Biochemist: The target is a DUF1569 domain-containing protein from Crocinitomicaceae.

Its sequence is: MPFIQPDLETFLHYLNKLDASTKPLWGKMNAQRMVEHLSDVIYMSTGTEQFELLIPEEKVEKAKAWLASDKPMPKEFNVPFAPEEYTLRNEELELAVDEFVDAWLVYEEYYASNPGKENLHPFYGYLNKVEWDRIHSKHFTHHFEQFGLM

The starting minibinder is: RRRRRRRRRFSKEEKEFMKLIKKIVQKLFGSLDDDDDEKFEKFLFFFFEFFANFFNADDPPDVLKLLIKLFAEFFV

Predicted starting complex, target first:
């Protein structure tokens, strides 16, 4: 499997290698911003917000085909949100990791309490837990590789 | 308490900018040839990351500044 398994034990195995001074292999994100960014994406999957589809509806099938494929998220593509454009919300990395763990537990509890629920992703359409897990698997793999943790 | 983890609600001005962002995204994806998988995948990743940062920021982002950066990335 080219992507990490979507469970906390696996996530923490890799995050335990991270410290606040770890530099990314590409891009401008710092370590704490990366962890807070992962939590942000988890929050999108918990069903507490209603999103609308942002891409043309006819492109959704292609987006889902990519999600099901073994293609990784593109490397070396710079996202314009550099560290100087972020406000970190946690005082230190350990607190950001605590937030990440809490976010994942809420995510797991949400789908345990709502089996079969589908929530709209702005780019991938309606997704169930398996599909959200795959997004998180690809996304966390991307950023863990970005920081040399894998 | 966990439901308060959503950072903020959009103001009326920000909702209007989100309509503009949707139009831009629709136009960009709509302009892609069906066989340009590489550009499609890059647009997906860019907007995936952009969207997560925009909706979850503690403070409202400067939407105009973000739009300028978006145009610079894809149109300049």
């Amino acid at each position: 499997m080219p992507f990490i398994q979507p469970d906390l034990e696996t996530f923490l195995h890799y995050l335990n290698k991270l410290d606040a001074s770890t530099k990314p292999l590409w891009g401008k994100m710092n370590a704490q911003r990366m962890v807070e960014h992962l939590s942000d994406v988890i929050y999108m999957s918990t069903g507490t917000e209603q999103f609308e589809l942002l891409i043309p509806e006819e492109k959704v099938e292609k987006a889902k085909a990519w999600l099901a494929s073994d293609k990784p998220m593109p490397k070396e593509f710079n996202v314009p949100f550099a560290p100087e454009e972020y406000t970190l919300r946690n005082e230190e990395l350990e607190l950001a990791v605590d937030e990440f763990v809490d976010a994942w537990l809420v995510y797991e509890e949400y789908y345990a309490s709502n089996p079969g629920k589908e929530n709209l992703h702005p780019f991938y359409g309606y997704l169930n837990k398996v599909e959200w897990d795959r997004i998180h698997s690809k996304h966390f793999t991307h950023h863990f590789e970005q920081f040399g943790l894998m | 308490r966990r439901r308060r983890r959503r950072r903020r609600r959009f103001s009326k001005e920000e909702k209007e900018f989100m309509k503009l962002i949707k139009k831009i995204v629709q136009k960009l994806f709509g302009s892609l040839d069906d066989d340009d998988d590489e550009k499609f995948e890059k647009f997906l990743f860019f907007f995936f990351e952009f969207f997560a940062n925009f909706f979850n920021a503690d403070d409202p982002p400067d939407v105009l500044k973000l739009l300028i950066k978006l145009f610079a990335e894809f149109f300049v």

All structures and binding effects discussed here are computed predictions, not laboratory measurements.

The first step makes F48E, F51S and L66Q in the binder. F48 sits among target V41, M73, H121, Y124, I135 and H139, binder F51 against target M44, F51, L54, P122 and F123, and L66 on target F81. Is this likely to strengthen binding?

Structural biologist: No, it is probably neutral, so the starting design remains the current lead. E48 hydrogen-bonds to target Y124, S51 only grazes the surface, and Q66 has no lasting partner. The contacts don't explain why losing so much hydrophobic packing costs so little.

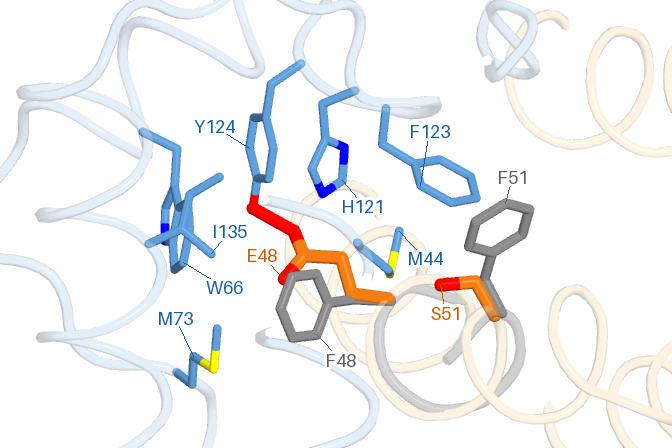
F48E and F51S, with old side chains in gray and new in orange, among target residues in blue, including M44, F123 and Y124. These views use one predicted model apiece and draw its polar contacts as dashes; the description keeps to bonds found in a majority of the models.

Biochemist: Next come R2Y, D37R and L44I. R2 has no stable contact, D37 forms a salt bridge with target K62, and L44 rests on target A63 and Y124. Do these substitutions disrupt association?

Structural biologist: Yes, severely in the prediction, which finds no reliable binding pose. Arginine may repel target K62, and beta-branched isoleucine may fit the helix less well, but their effects can't be separated.

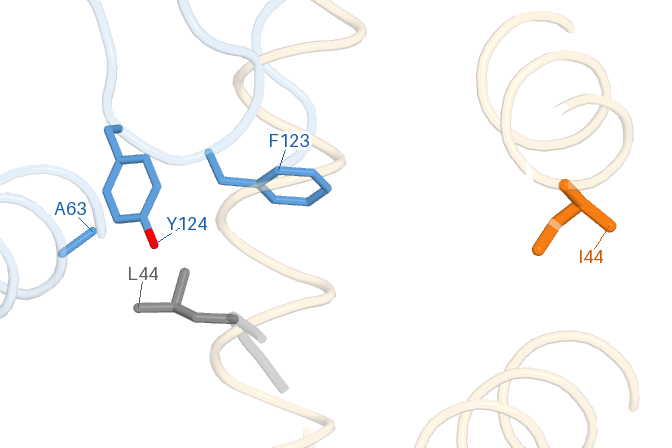
L44I laid onto the earlier design's pose, beside target A63, F123 and Y124.

Biochemist: Would F51V with K69Y leave binding unaffected? Binder F51 covers the hydrophobic patch around target M44 and F123, and K69 pairs with target E85.

Structural biologist: Yes, predicted binding is essentially unchanged, and neither is kept. V51 retains only target F123, while Y69 lies against target P80 and hydrogen-bonds to E85. Position 51 apparently doesn't need a ring.

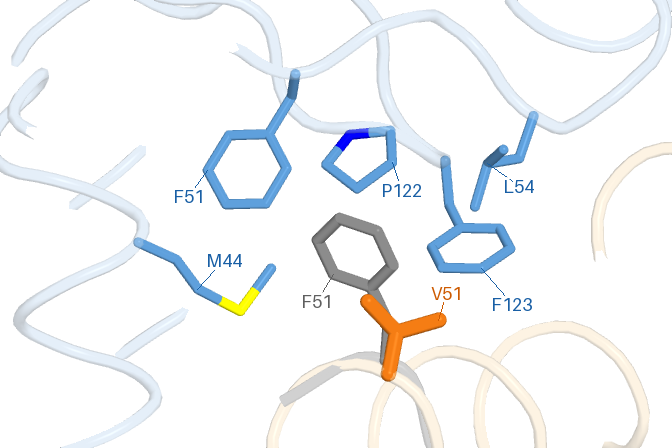
F51V near target M44, F51, L54 and F123.

Biochemist: V25 lies against target L54 and I55, while loop residues L32 and D33 brush target K59 and K62, respectively. Are V25E, L32M and D33N likely to strengthen binding?

Structural biologist: No, they probably weaken it. E25 meets target P56 and forms a salt bridge with K59, but the binder shifts, and its F29 leaves target I55 and P56. M32 and N33 hold nothing steadily. The new charge pair may not repay the lost packing.

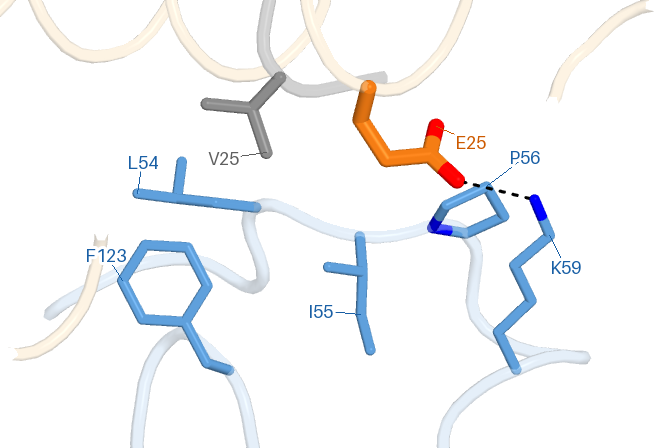
V25E with target L54, I55, P56 and K59.

Biochemist: Binder R6 forms a salt bridge with target E49. The binder's own E49 hydrogen-bonds to target H37, H139 and H143 and touches V79. Do R6L and E49K disrupt association?

Structural biologist: Yes, predicted association falls sharply, with no trustworthy placement of the binder. Lysine cannot accept hydrogen bonds from the histidines as a carboxylate can, a plausible cause, though R6L may contribute.

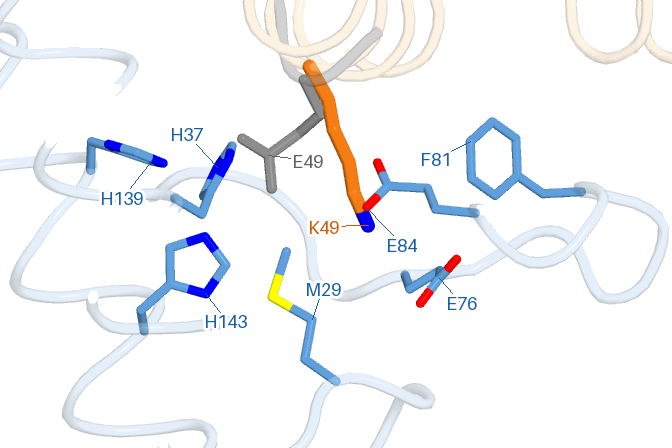
E49K near target H37, H139 and H143.

Biochemist: Is it true that F29H with E49D would leave binding unaffected? F29 rests on target I55 and P56, and binder E49 reaches those histidines.

Structural biologist: No, modelled binding drops steeply, and the pose is uncertain. Aspartate keeps the charge but may be too short, while the more polar H29 may suit its hydrophobic neighbours poorly.

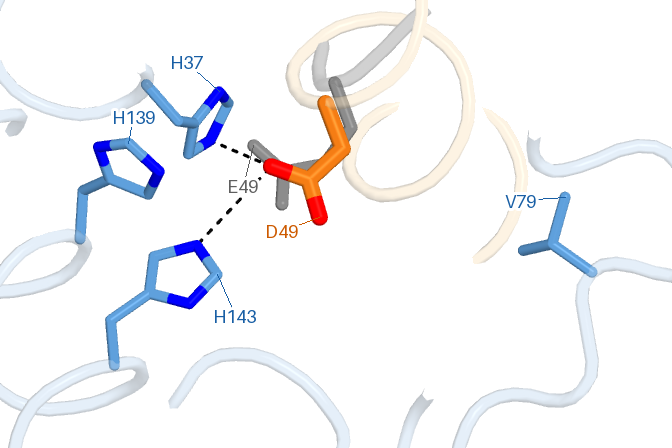
E49D with target H37, V79, H139 and H143.

Biochemist: Q26 hydrogen-bonds to the backbone of target L54 and I55. E41 touches target W66 and pairs with K71, and L44 meets target A63 and Y124. Are Q26R, E41V and L44F likely to tighten binding?

Structural biologist: No, they probably weaken it greatly, and no dependable complex emerges. Valine cannot keep the salt bridge and phenylalanine may crowd its site, but any of the substitutions could be responsible.

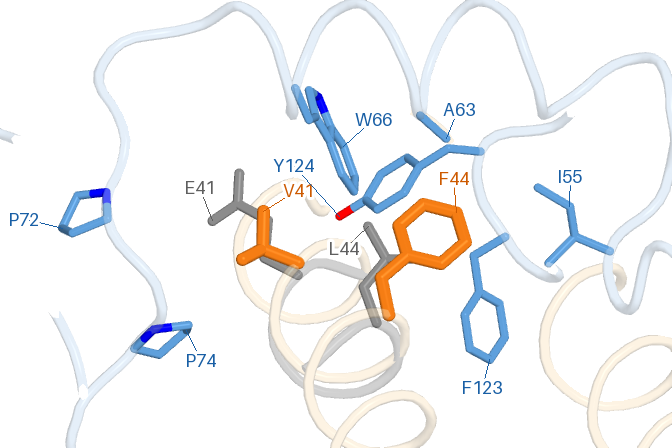
L44F and E41V among target A63, W66, F123 and Y124.

Biochemist: Do Q26H, F40I and K42E disrupt association? Besides its backbone bonds, Q26 touches target I55 and P56. F40 lies along target K59, K62 and A63, and K42 along target P74 and F77.

Structural biologist: Yes, the expected disruption is large, leaving the new contacts unknown. Isoleucine may cover the target lysines' hydrocarbon stems less well than a flat ring, although this step doesn't isolate it.

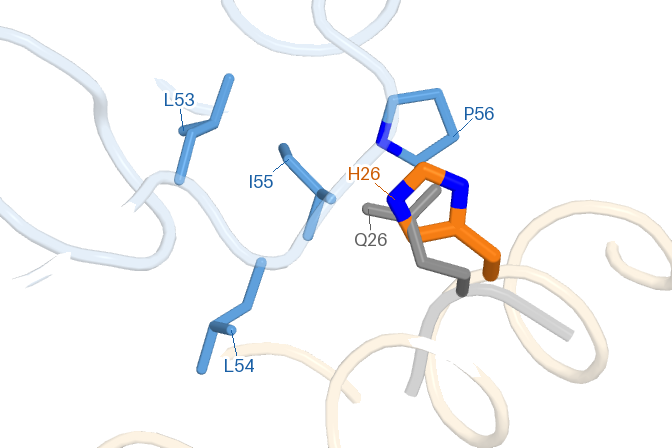
Q26H beside target L54, I55 and P56.

Biochemist: Would binding be unaffected by F40L and F50Q? F40 covers those same lysines, and F50 contacts target F81.

Structural biologist: No, predicted binding is far weaker, with no convincing pose. Both substitutions remove aromatic surface, suggesting that at least one of these rings matters.

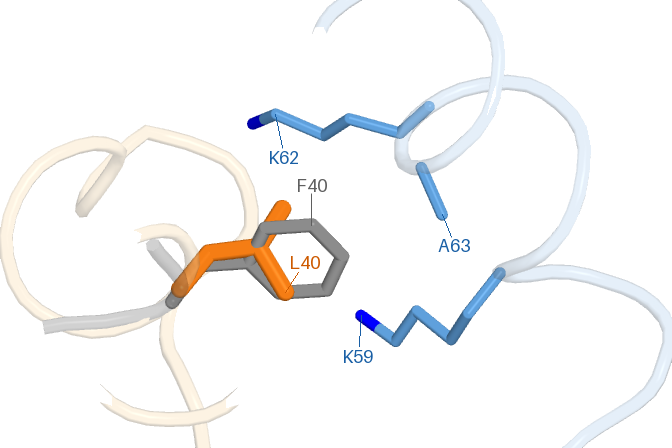
F40L with target K59, K62 and A63.

Biochemist: F29 sits on target I55 and P56, while N53 hydrogen-bonds to target R33 and touches F81. Is F29Y with N53D likely to strengthen binding?

Structural biologist: No, it probably weakens it. Y29 keeps the same partners. D53 forms a salt bridge with target R33 and a hydrogen bond with H37, but sits close to target D40, whose like charge may outweigh those gains.

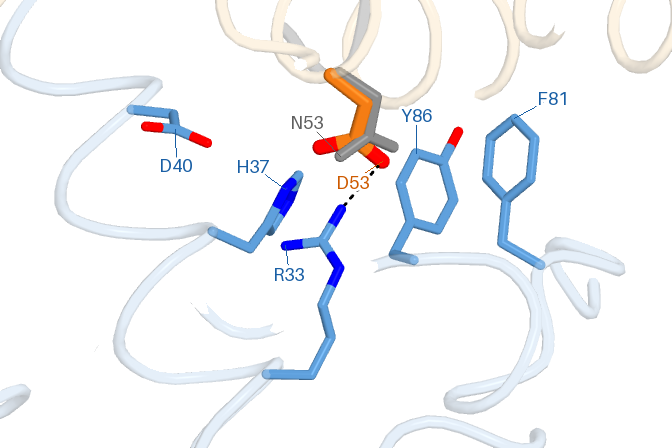
N53D near target R33, H37, D40 and F81.

Biochemist: Do E41R and F48R disrupt association? E41 pairs with target K71, and F48 occupies the pocket around target V41, M73 and I135.

Structural biologist: Yes, heavily according to the prediction, which cannot place the binder reliably. R41 may repel target K71. Position 48 tolerates glutamate in the first step, so any harm there would more likely reflect arginine's length or positive charge than the missing ring.

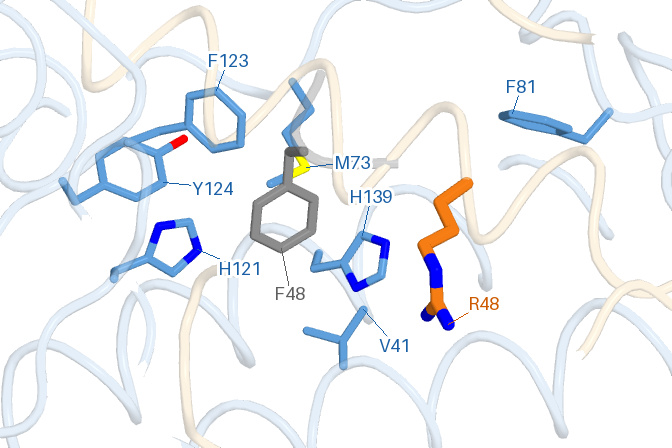
F48R laid onto the earlier design's pose, among target V41, M73, H121 and Y124.

Biochemist: Is it true that F40N, F45Q and F48W would leave binding unchanged? F40 covers target K59, K62 and A63, F45 meets target M73, P74, F77, V79 and H142, and F48 fills the neighbouring pocket.

Structural biologist: No, computed binding falls a long way, and the arrangement is unresolved. Polar amides probably sacrifice hydrophobic packing, and tryptophan may be too bulky.

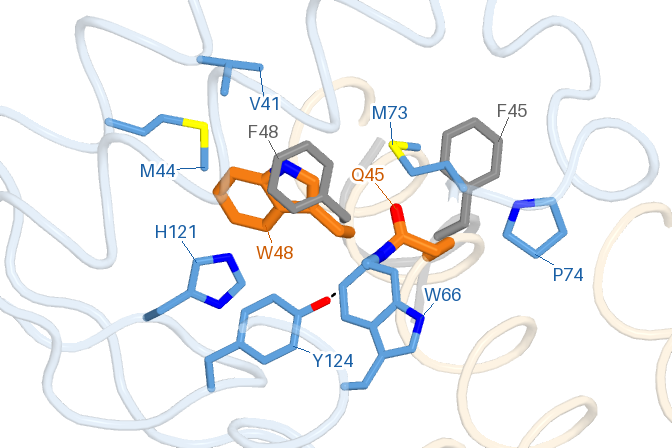
F48W and F45Q with target V41, M73, P74 and Y124.

Biochemist: Are V25G, F29P and F46G likely to improve binding? V25 and F29 together cover target L54, I55 and P56, and F46 rests on target F77 and P80.

Structural biologist: No, they probably make it much weaker. The glycines scarcely reach the target, and P29 contacts target K59 instead. Beyond the lost packing, both glycine and proline may destabilize the helices.

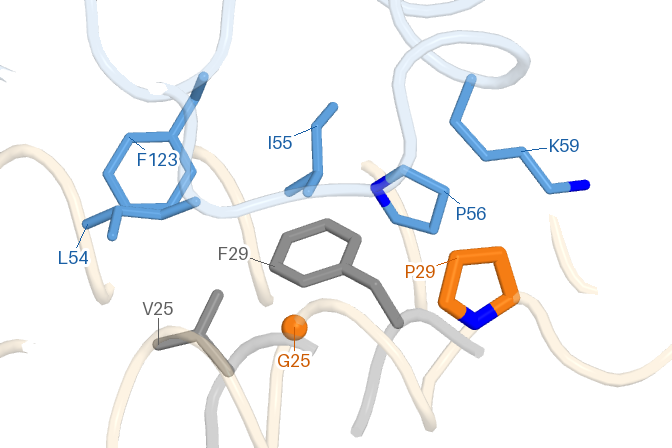
V25G and F29P beside target L54, I55, P56 and K59.

Biochemist: D34 pairs with target K59, and its backbone hydrogen-bonds to target K62. Binder E49 engages the target's histidine cluster. Do D34E and E49D disrupt association?

Structural biologist: Yes, strongly in the model. E34 keeps the backbone bond but loses the salt bridge, while D49 merely grazes target H37, with no histidine hydrogen bonds. Both charges are preserved, so side-chain length seems to matter.

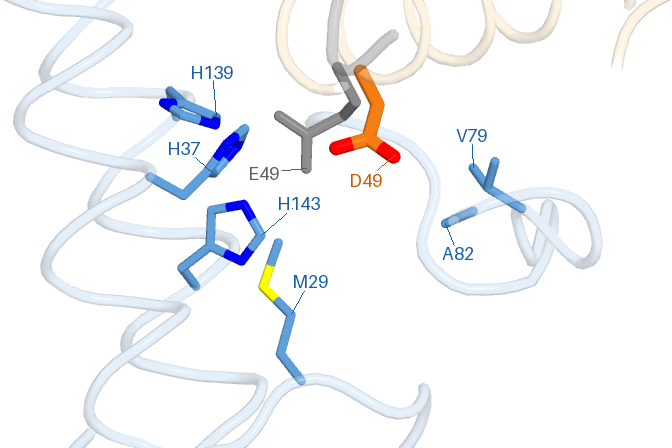
E49D near target H37, H139 and H143.

Biochemist: Would R5Q, F45M and E49V leave binding unaffected? R5 touches target Y43 and pairs with E99, though near target R89. F45 lies around target M73 and P74, and binder E49 bonds to the histidines.

Structural biologist: No, a large drop is predicted, without a credible pose. Valine's side chain cannot hydrogen-bond, which fits the other losses at position 49, though each involves accompanying substitutions.

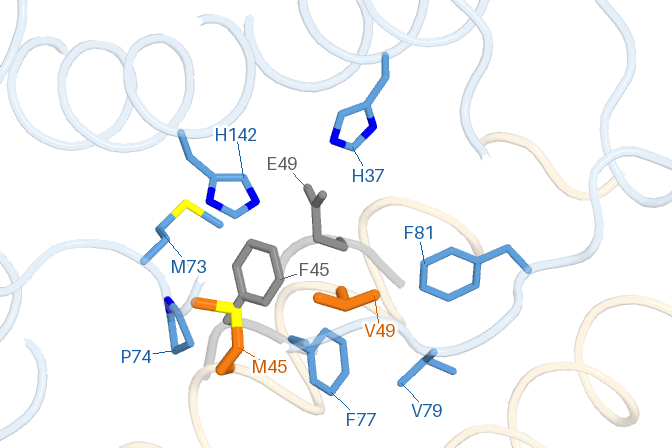
F45M and E49V among target H37, M73, F77 and H142.

Biochemist: A52 only skims target H37, D40, V41 and M44, while N53 bonds to target R33 and touches F81. Are A52V and N53I likely to strengthen binding?

Structural biologist: Yes, likely, and this becomes the current lead. V52 settles against target H37, D40 and V41, and I53 against target F81 and Y86. Valine may fill spare room while isoleucine suits the aromatic patch, but the gain belongs to the pair.

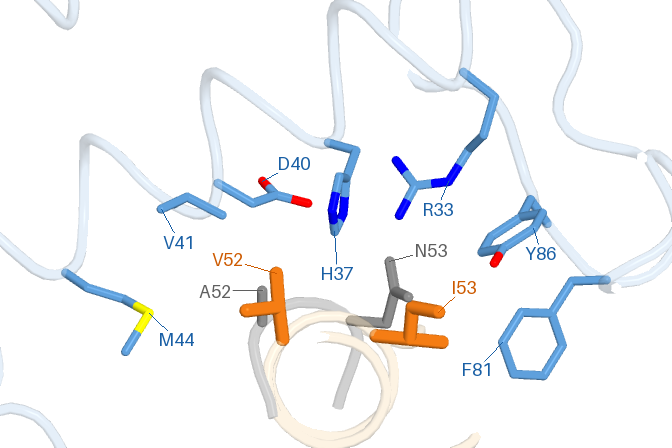
N53I and A52V with target H37, V41, F81 and Y86.

Biochemist: In that lead, Q26 bonds to the backbone of target L54 and I55, F29 covers target I55 and P56, and L66 touches target E85. Do Q26H, F29L and L66Q disrupt association?

Structural biologist: No, association is predicted to improve, and all three join the current lead. H26 rests on target I55 and P56, L29 on target I55, and Q66 on target F81. Better packing may offset the lost hydrogen bonds. Q26H also appears in the unfavorable step with F40I and K42E, which points suspicion at those companions.

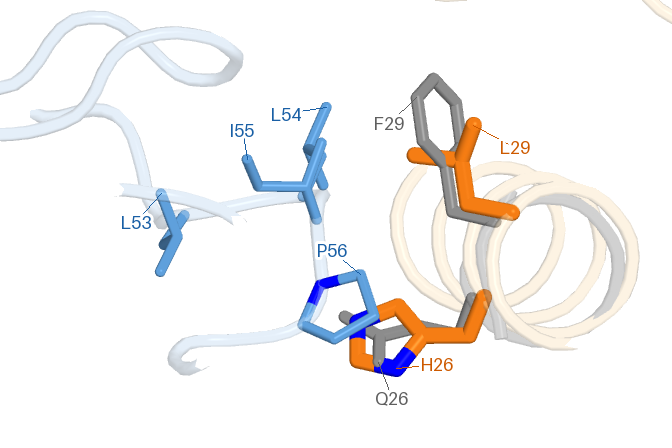
Q26H and F29L beside target L54, I55 and P56.

Biochemist: Is it true that F10H, L29A and F47V would leave binding unaffected? F10 brushes target Q50, L29 contacts target I55, and F47 leans on target F123.

Structural biologist: No, predicted binding falls far below the current lead's. H10 has no stable partner, yet A29 touches target I55 and P56, and V47 still meets target F123. Binder L44 and F48 lose target Y124. Smaller side chains may bury less surface, but the contacts hardly explain so large a drop.

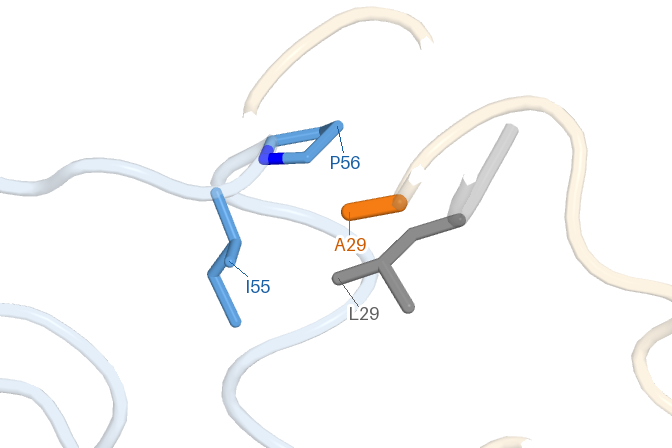
L29A with target I55 and P56.

Biochemist: K22 pairs with target E52 and touches L54, L44 sits among target A63, F123 and Y124, and F47 meets target F123. Are K22Q, L44Q and F47V likely to strengthen binding?

Structural biologist: No, they probably weaken it greatly. Q22 trades the salt bridge for a hydrogen bond to the backbone of target L53. Q44 bonds to the backbone of target F123, a residue V47 still touches. Burying a polar amide may be costly, and F47V, shared with the previous step, is also suspect.

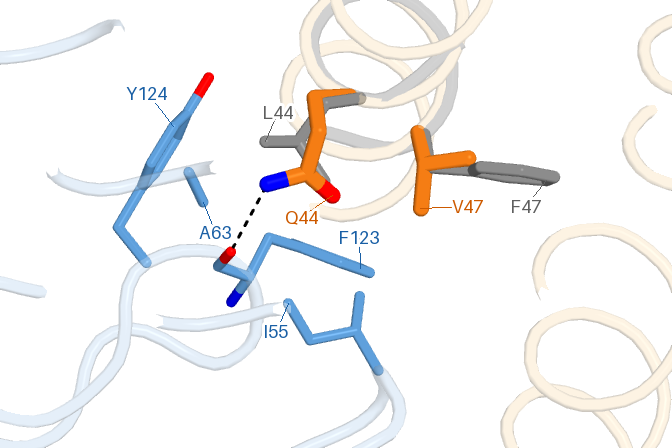
L44Q and F47V among target I55, A63, F123 and Y124.

Biochemist: Which design is best overall?

Structural biologist: The one carrying Q26H, F29L, A52V, N53I and L66Q. It is predicted to bind far better than the start, with a confidently modelled interface.

Its sequence is: RRRRRRRRRFSKEEKEFMKLIKKIVHKLLGSLDDDDDEKFEKFLFFFFEFFVIFFNADDPPDVLKQLIKLFAEFFV

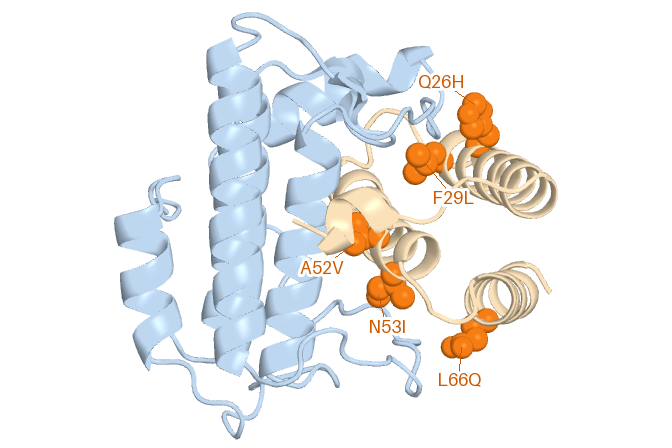
The whole final complex, with the target pale blue, the binder pale orange and side chains that differ from the start as orange spheres.

Biochemist: What does this target want from a binder?

Structural biologist: The predictions favor a largely hydrophobic third helix with glutamate at position 49, long enough to reach target H37, H139 and H143. Around it they favor aromatic rings at binder positions 40, 45, 46, 47 and 50, leucine at 44, and branched hydrophobic residues at 52 and 53. On the second helix, V25, H26 and L29 suit the patch around target I55. At the edges, binder D34, D37 and E41 complement target K59, K62 and K71, and binder K22 complements target E52.

Binder positions 48 and 51 tolerate some replacements despite their extensive contacts. Because substitutions always come in groups, each preference is an inference. Still, the predictions argue against shortening or replacing binder E49, reversing the acidic charges that face target lysines, adding acids at 25 or 53, and putting glycine or proline in the contacting helices.